# Substitutions in a minibinder against an Anaerovibrio Panacea domain protein

The target is the antitoxin SocA-like Panacea domain-containing protein from Anaerovibrio.

Target sequence: MDARKVADYIVNKYYITNPKLQNVLYFIQAKYLLELNKPCFEQTMEASSLGVVVTDVFNEYKEFEGGLIPHDGEEIPDIGDSSLIDEVVKQCNKKSLSQLRDIITRQDPWKKAYEKYQSEISLESMKEYFTN

Starting binder sequence: SERFEIEAQMMIWELKELLKNLEEILELAEKDGNSEEAERKLEELKEEVVQFGKSLELFVEELAKDEEEEEEEEQ

Here is the predicted structure of the unmutated complex.
Amino acid sequence: MDARKVADYIVNKYYITNPKLQNVLYFIQAKYLLELNKPCFEQTMEASSLGVVVTDVFNEYKEFEGGLIPHDGEEIPDIGDSSLIDEVVKQCNKKSLSQLRDIITRQDPWKKAYEKYQSEISLESMKEYFTN
Amino acid sequence: SERFEIEAQMMIWELKELLKNLEEILELAEKDGNSEEAERKLEELKEEVVQFGKSLELFVEELAKDEEEEEEEEQ
Repeated sequence: MDARKVADYIVNKYYITNPKLQNVLYFIQAKYLLELNKPCFEQTMEASSLGVVVTDVFNEYKEFEGGLIPHDGEEIPDIGDSSLIDEVVKQCNKKSLSQLRDIITRQDPWKKAYEKYQSEISLESMKEYFTN
Repeated sequence: SERFEIEAQMMIWELKELLKNLEEILELAEKDGNSEEAERKLEELKEEVVQFGKSLELFVEELAKDEEEEEEEEQ
């Protein structure tokens, strides 16, 4: 699925900031790899000093800066079976952006990507980490 | 690079949010009966500032690495 469609679903059903959304996408991808052995979305995730960035999604919501992304009054997009996405978002919303970043930056998938000049967080490294 | 611009933008946004949170804590502390909640929120803010400092440290390291790479390529 396109990460922008996943993000559009999340930002219209839940209240979330752009920076937090980036890090929530990491956990959604991890959940899909663990439960379904396949990625949720096609875009790559990059390790950064601020956790995770999915550039296409980041750019879509830049105008709201670090604030909550408003619901635009449109209907919630239909993305099919959203059960894993909803589970992850609800869990992540119990934590702060800082707490999510602290978790991510301690995990091997992020650390391996970051040590290689902030490259792509590989799906292989995520599968290896989360399935053990 | 585009990633560094994104990181810098997010750091600016986070500093704005930290400031806003501190202003809100001050407002709570000025209201009777809310001093314990304000103190708890201030402790949470302290944790957020510590985490921001870690992110900033990583960002500074990224800038230093990029400078080293540019110098090596020019030699």

All structures and outcomes described here are computed predictions, and none has been measured in an experiment.

## Step 1: M to F at position 10, K to P at position 54

It would seem that this pair leaves predicted affinity lower than that of the starting design, which remains the baseline. On the binder's first helix, M10 rests against target P19, L50 and F58; on its second, K54 sits near the like charge of target R106. The variant cannot be placed reliably on the target. Proline may disrupt the helix, or phenylalanine may crowd the interface.

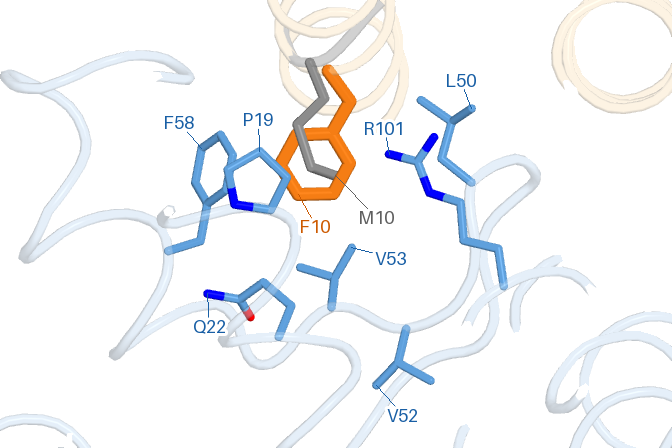
M to F at position 10, with the old side chain in gray, the new in orange, and target residues, including P19, L50 and F58, in blue. These views use one predicted model apiece and draw its polar contacts as dashes; the text follows the consensus of the predictions, so the two can differ.

## Step 2: E to F at position 2, E to A at position 14, E to R at position 48, F to L at position 59

Given these substitutions, the model expects diminished binding. In the baseline, binder E2 hydrogen-bonds to target N59 and binder E14 forms a salt bridge with target R101, while positions 48 and 59 only graze the target. Removing both polar interactions is a plausible cost, but there is no dependable bound structure to check.

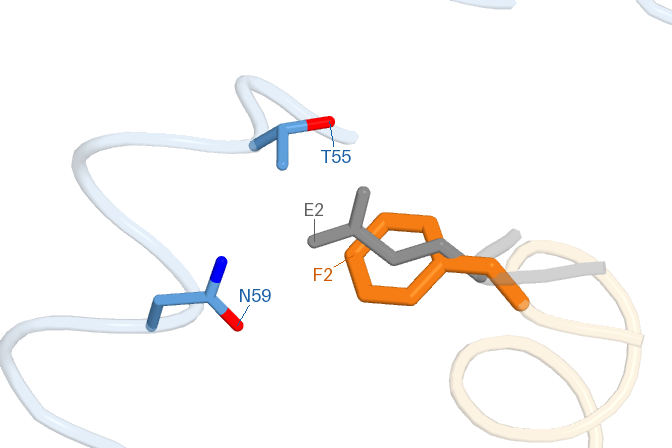
E to F at position 2, beside target T55 and N59.

## Step 3: K to A at position 16, K to R at position 65

Judged against the baseline, this variant's predicted hold is neither firmer nor looser, so it is not adopted. Alanine gives up the salt bridge from binder K16 to target E65, and arginine leans on target Y117 as lysine did. Binder R3 also loses its salt bridge to target E46, suggesting that neither charge pair is essential.

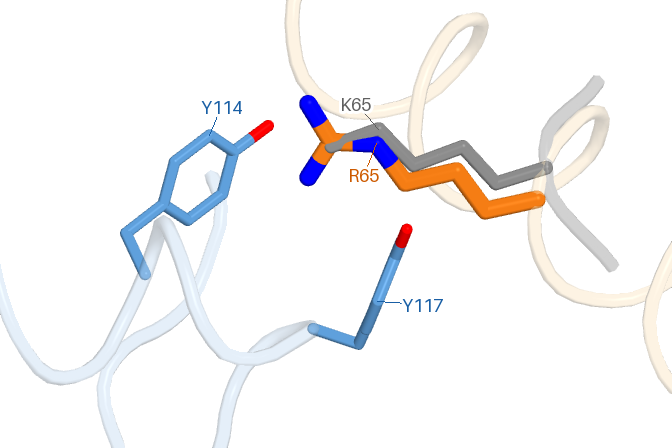
K to R at position 65, with target Y114 and Y117.

## Step 4: W to K at position 13, Q to H at position 51, L to Y at position 58, E to H at position 62

With these four changes, predicted binding goes down. Binder W13 ordinarily covers target P19, F58, E65 and G66, and binder L58 fits against target S49, W110 and Y114. Disturbing both patches could be costly, as could losing the hydrogen bonds of binder E62. No convincing complex emerges to separate these possibilities.

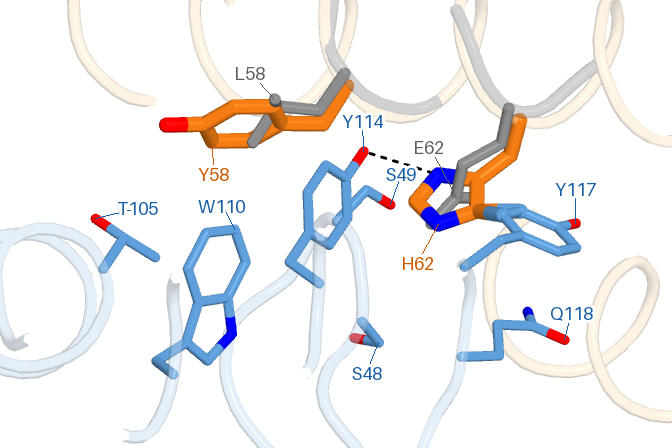
L to Y at position 58 and E to H at position 62, near target S49, W110, Y114 and Q118.

## Step 5: E to H at position 7, M to Y at position 11

This variant is predicted to bind the target worse. Baseline E7 hydrogen-bonds to both the backbone and side chain of target S49, and binder M11 touches target L50. Two rings may fit poorly against this target loop, although the variant's placement is too uncertain to tell.

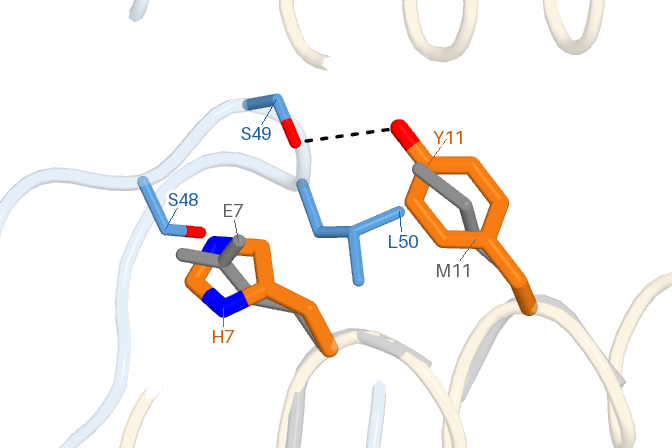
E to H at position 7 and M to Y at position 11, along target S48, S49 and L50.

## Step 6: Q to S at position 51

Serine here appears to leave predicted affinity higher. Glutamine lies against target S98 and D102; serine keeps the S98 contact and adds hydrogen bonds to target R101 and D102. Binder S55 also gains a bond to R101, though binder E7 loses its bond to the target's S49 backbone. The shorter side chain probably lets the second helix settle against this polar patch. This variant becomes the baseline.

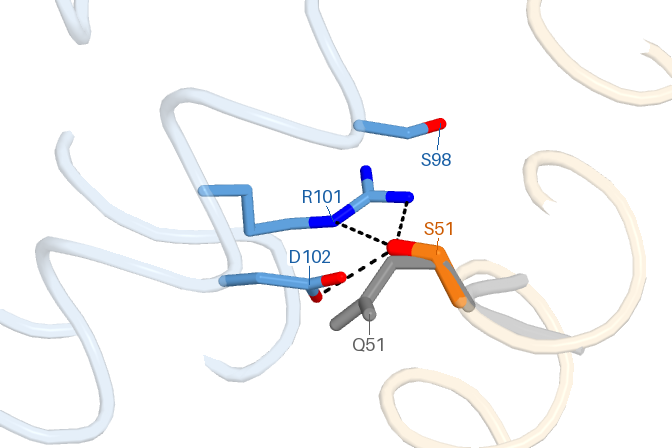
Q to S at position 51, facing target S98, R101 and D102.

## Step 7: E to K at position 17, E to P at position 48, F to N at position 52, D to H at position 66

Given this set, the model expects weaker binding. Histidine gains a hydrogen bond and packing with target Y117, but binder S51 loses its bonds to target R101 and D102. Positions 48 and 52 hardly meet the target, so proline and asparagine may act by unsettling the helix around S51.

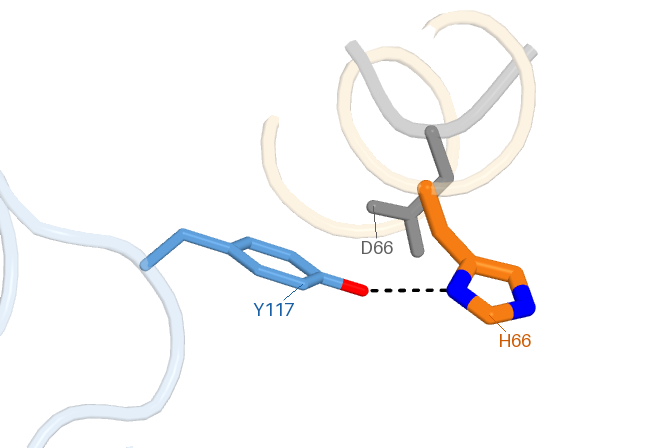
D to H at position 66, next to target Y117.

## Step 8: M to Q at position 11, E to P at position 48

Compared with the baseline, this variant's modelled hold is looser. Glutamine preserves methionine's contact with target L50 and adds a hydrogen bond to target S49, but binder E47 now approaches the like charge of target D102. Proline within a helix is again a suspect, though it is not tested alone.

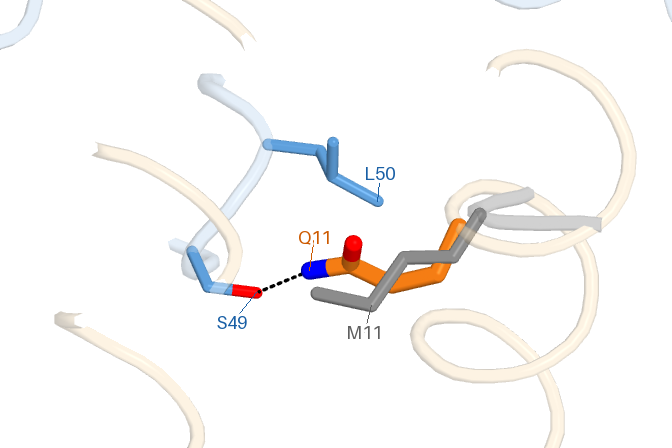
M to Q at position 11, with target S49 and L50.

## Step 9: E to A at position 48, E to K at position 62

With this pair, computed binding goes up, and both substitutions enter the baseline. Position 62 trades glutamate's hydrogen bonds to target Y114 and Q118 for lysine's bonds to the backbone of target Y114 and K116. Lysine's long reach and amino group plausibly suit these backbone carbonyls. Alanine scarcely contacts the target but may steady the helix, so the credit could be shared.

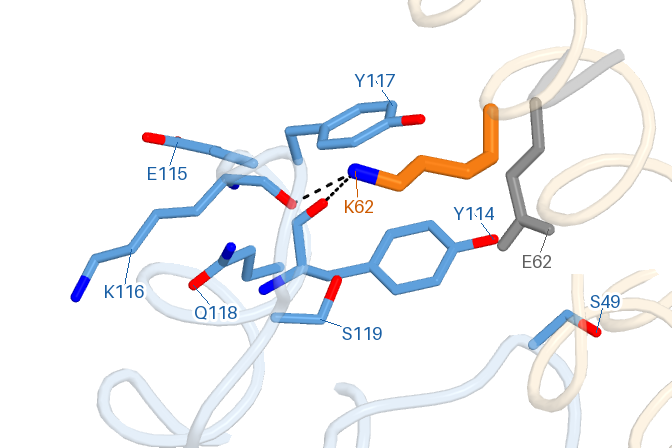
E to K at position 62, near target Y114, K116 and Q118.

## Step 10: E to K at position 39, K to R at position 46, S to A at position 55, D to E at position 66

This variant is expected to bind less well. Binder S55 hydrogen-bonds to target R101 and the backbone of target S49; alanine, lacking the hydroxyl, keeps only the packing against target L50. Positions 39 and 46 make no lasting target contact, while position 66 draws away from target Y117. The missing hydroxyl seems the likeliest cause.

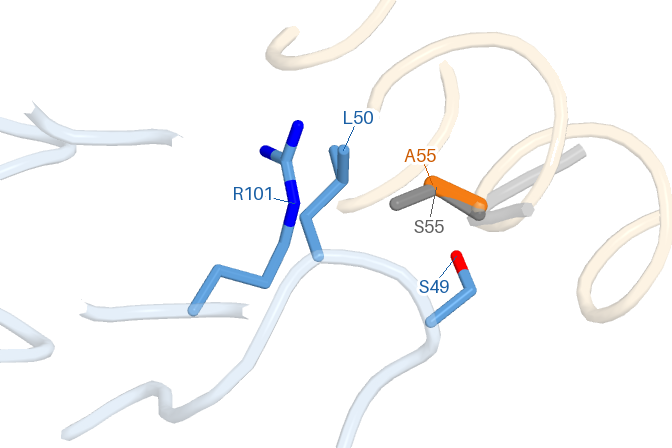
S to A at position 55, among target S49, L50 and R101.

## Step 11: L to A at position 15

It would seem that alanine here leaves predicted affinity lower. Neither side chain makes a stable target contact, yet binder K62 loses both hydrogen bonds to the target backbone. Leucine may support the packing between the binder's helices, so that trimming it shifts interface residues some distance away.

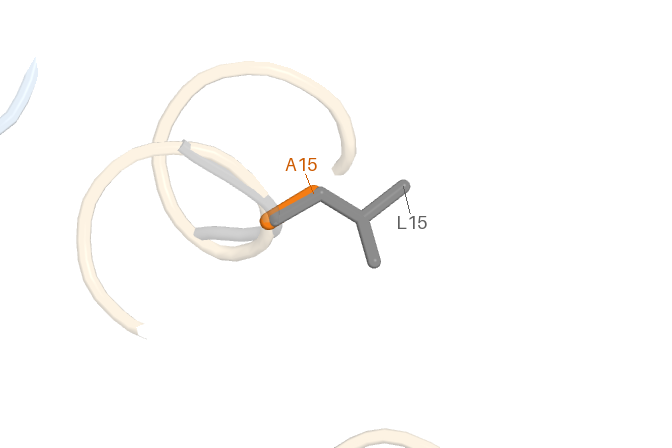
L to A at position 15, with no target residue close enough to draw.

## Step 12: E to D at position 14, S to D at position 55, L to Q at position 58, E to Q at position 70

Given these changes, the model expects greatly diminished binding. Position 14 keeps its salt bridge to target R101, but aspartate at 55 loses both of serine's hydrogen bonds, and glutamine at 58 loses leucine's contact with target W110. Binder S51 also lets go of target S98, R101 and D102. New hydrogen bonds, including one from binder Q70 to target Y117, apparently cannot compensate.

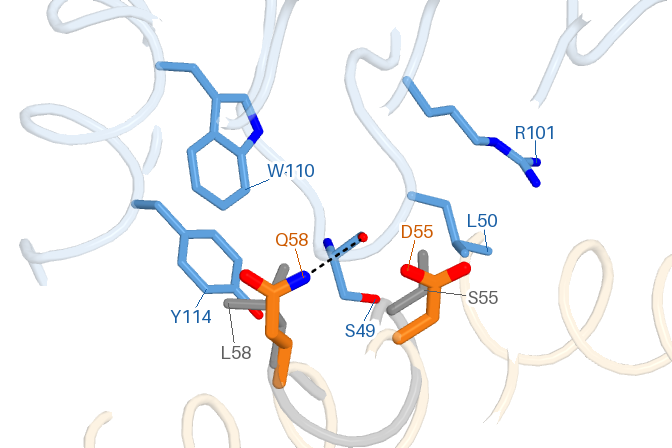
L to Q at position 58 and S to D at position 55, with target S49, L50, R101, W110 and Y114.

## Step 13: E to H at position 7

Judged against the baseline, this variant's predicted hold is far looser. Histidine still rests on target S48, but hydrogen-bonds to it in place of target S49. Glutamate's flexible carboxylate probably suits this loop much better than a ring does. The same substitution may therefore have contributed to the result in step 5.

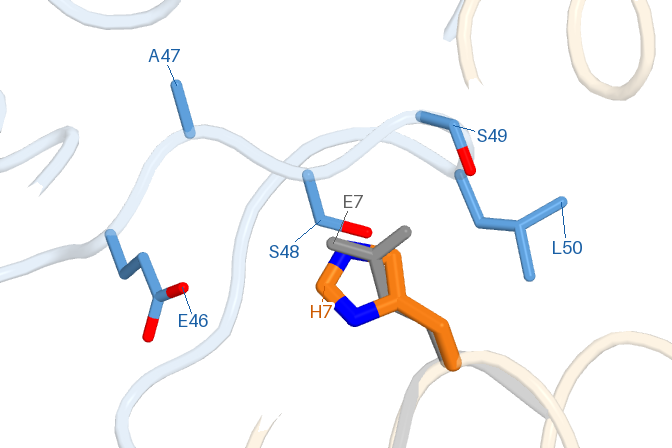
E to H at position 7, beside the target loop from E46 to L50.

## Step 14: R to M at position 3, M to L at position 10, K to S at position 31, E to K at position 39

With this set, predicted binding rises, and all four substitutions join the baseline. Position 3 exchanges arginine's hydrogen bonds to target Y117 and S119 for methionine's packing against target E46, V53 and Q118. Leucine at 10 retains the contacts with target P19, L50 and F58. Since positions 31 and 39 have no consistent target partner, better packing at 3, 10 or both is the likely explanation.

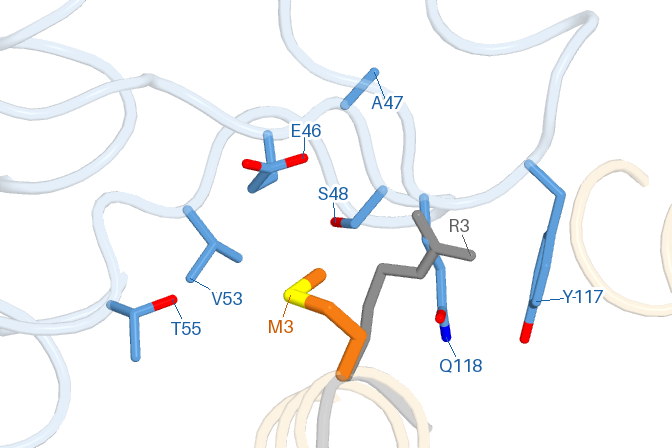
R to M at position 3, near target E46, V53, Y117 and Q118.

## Step 15: L to S at position 58, D to E at position 66

This variant is modelled as a poorer binder. Serine stays in touch with target Y114 but loses leucine's packing against target S49 and W110, while position 66 remains marginal. As in step 12, a polar residue seems a poor replacement for leucine beside these aromatic rings.

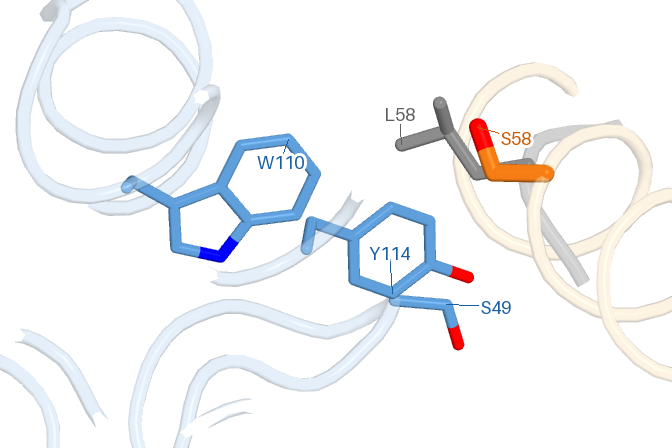
L to S at position 58, with target S49, W110 and Y114.

## Step 16: L to Y at position 10

Tyrosine here appears to leave predicted affinity much lower. It keeps leucine's packing partners and even hydrogen-bonds to the backbone of target P19 and L50. However, binder S51 loses its bond to target D102, and binder F59 comes off target S49. The bulky ring may wedge the surfaces apart, which would also fit the result with phenylalanine in step 1.

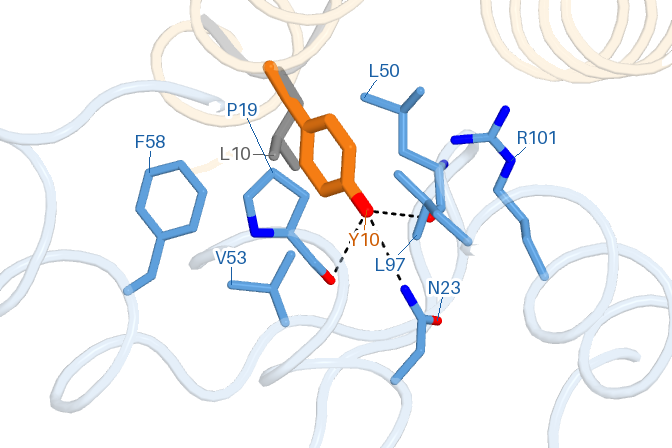
L to Y at position 10, among target P19, L50, F58 and R101.

## What the target wants from a binder

The best design is that of step 14, which also carries the substitutions from steps 6 and 9. It is predicted to bind far better than the starting design.

Final binder sequence: SEMFEIEAQLMIWELKELLKNLEEILELAESDGNSEEAKRKLEELKEAVVSFGKSLELFVEKLAKDEEEEEEEEQ

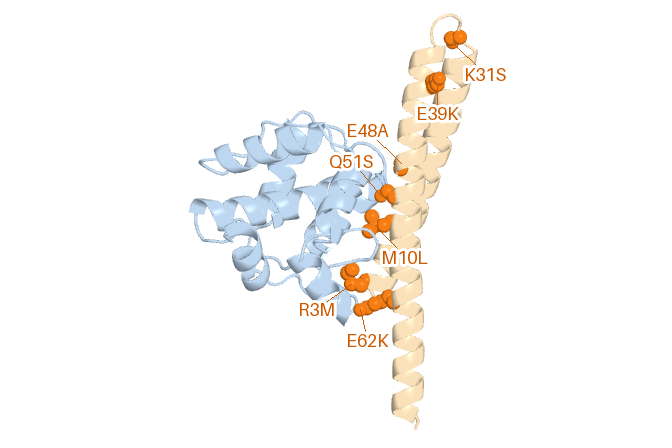
The final complex, with the target in pale blue, the binder in pale orange, and side chains that differ from the start as orange spheres.

The predictions favor medium-sized nonpolar side chains at two binder sites: L10 against target P19, L50 and F58, and L58 against target W110 and Y114. They also favor well-placed polar groups: glutamate at 7 for target S49, and small serines at 51 and 55 for target R101, D102 and the S49 backbone. Methionine at 3 and lysine at 62 appear useful, though each arrives alongside other substitutions. Binder W13 and E14 supply further packing and a salt bridge, but neither is tested alone.

The predictions argue against rings at binder positions 7 and 10 and against trimming L15 to alanine. Less directly, they disfavor polar replacements at 58, loss of the hydroxyl at 55, and proline in the second helix. An added hydrogen bond is no guarantee of better predicted binding, especially when the contacts around binder S51 are lost in exchange.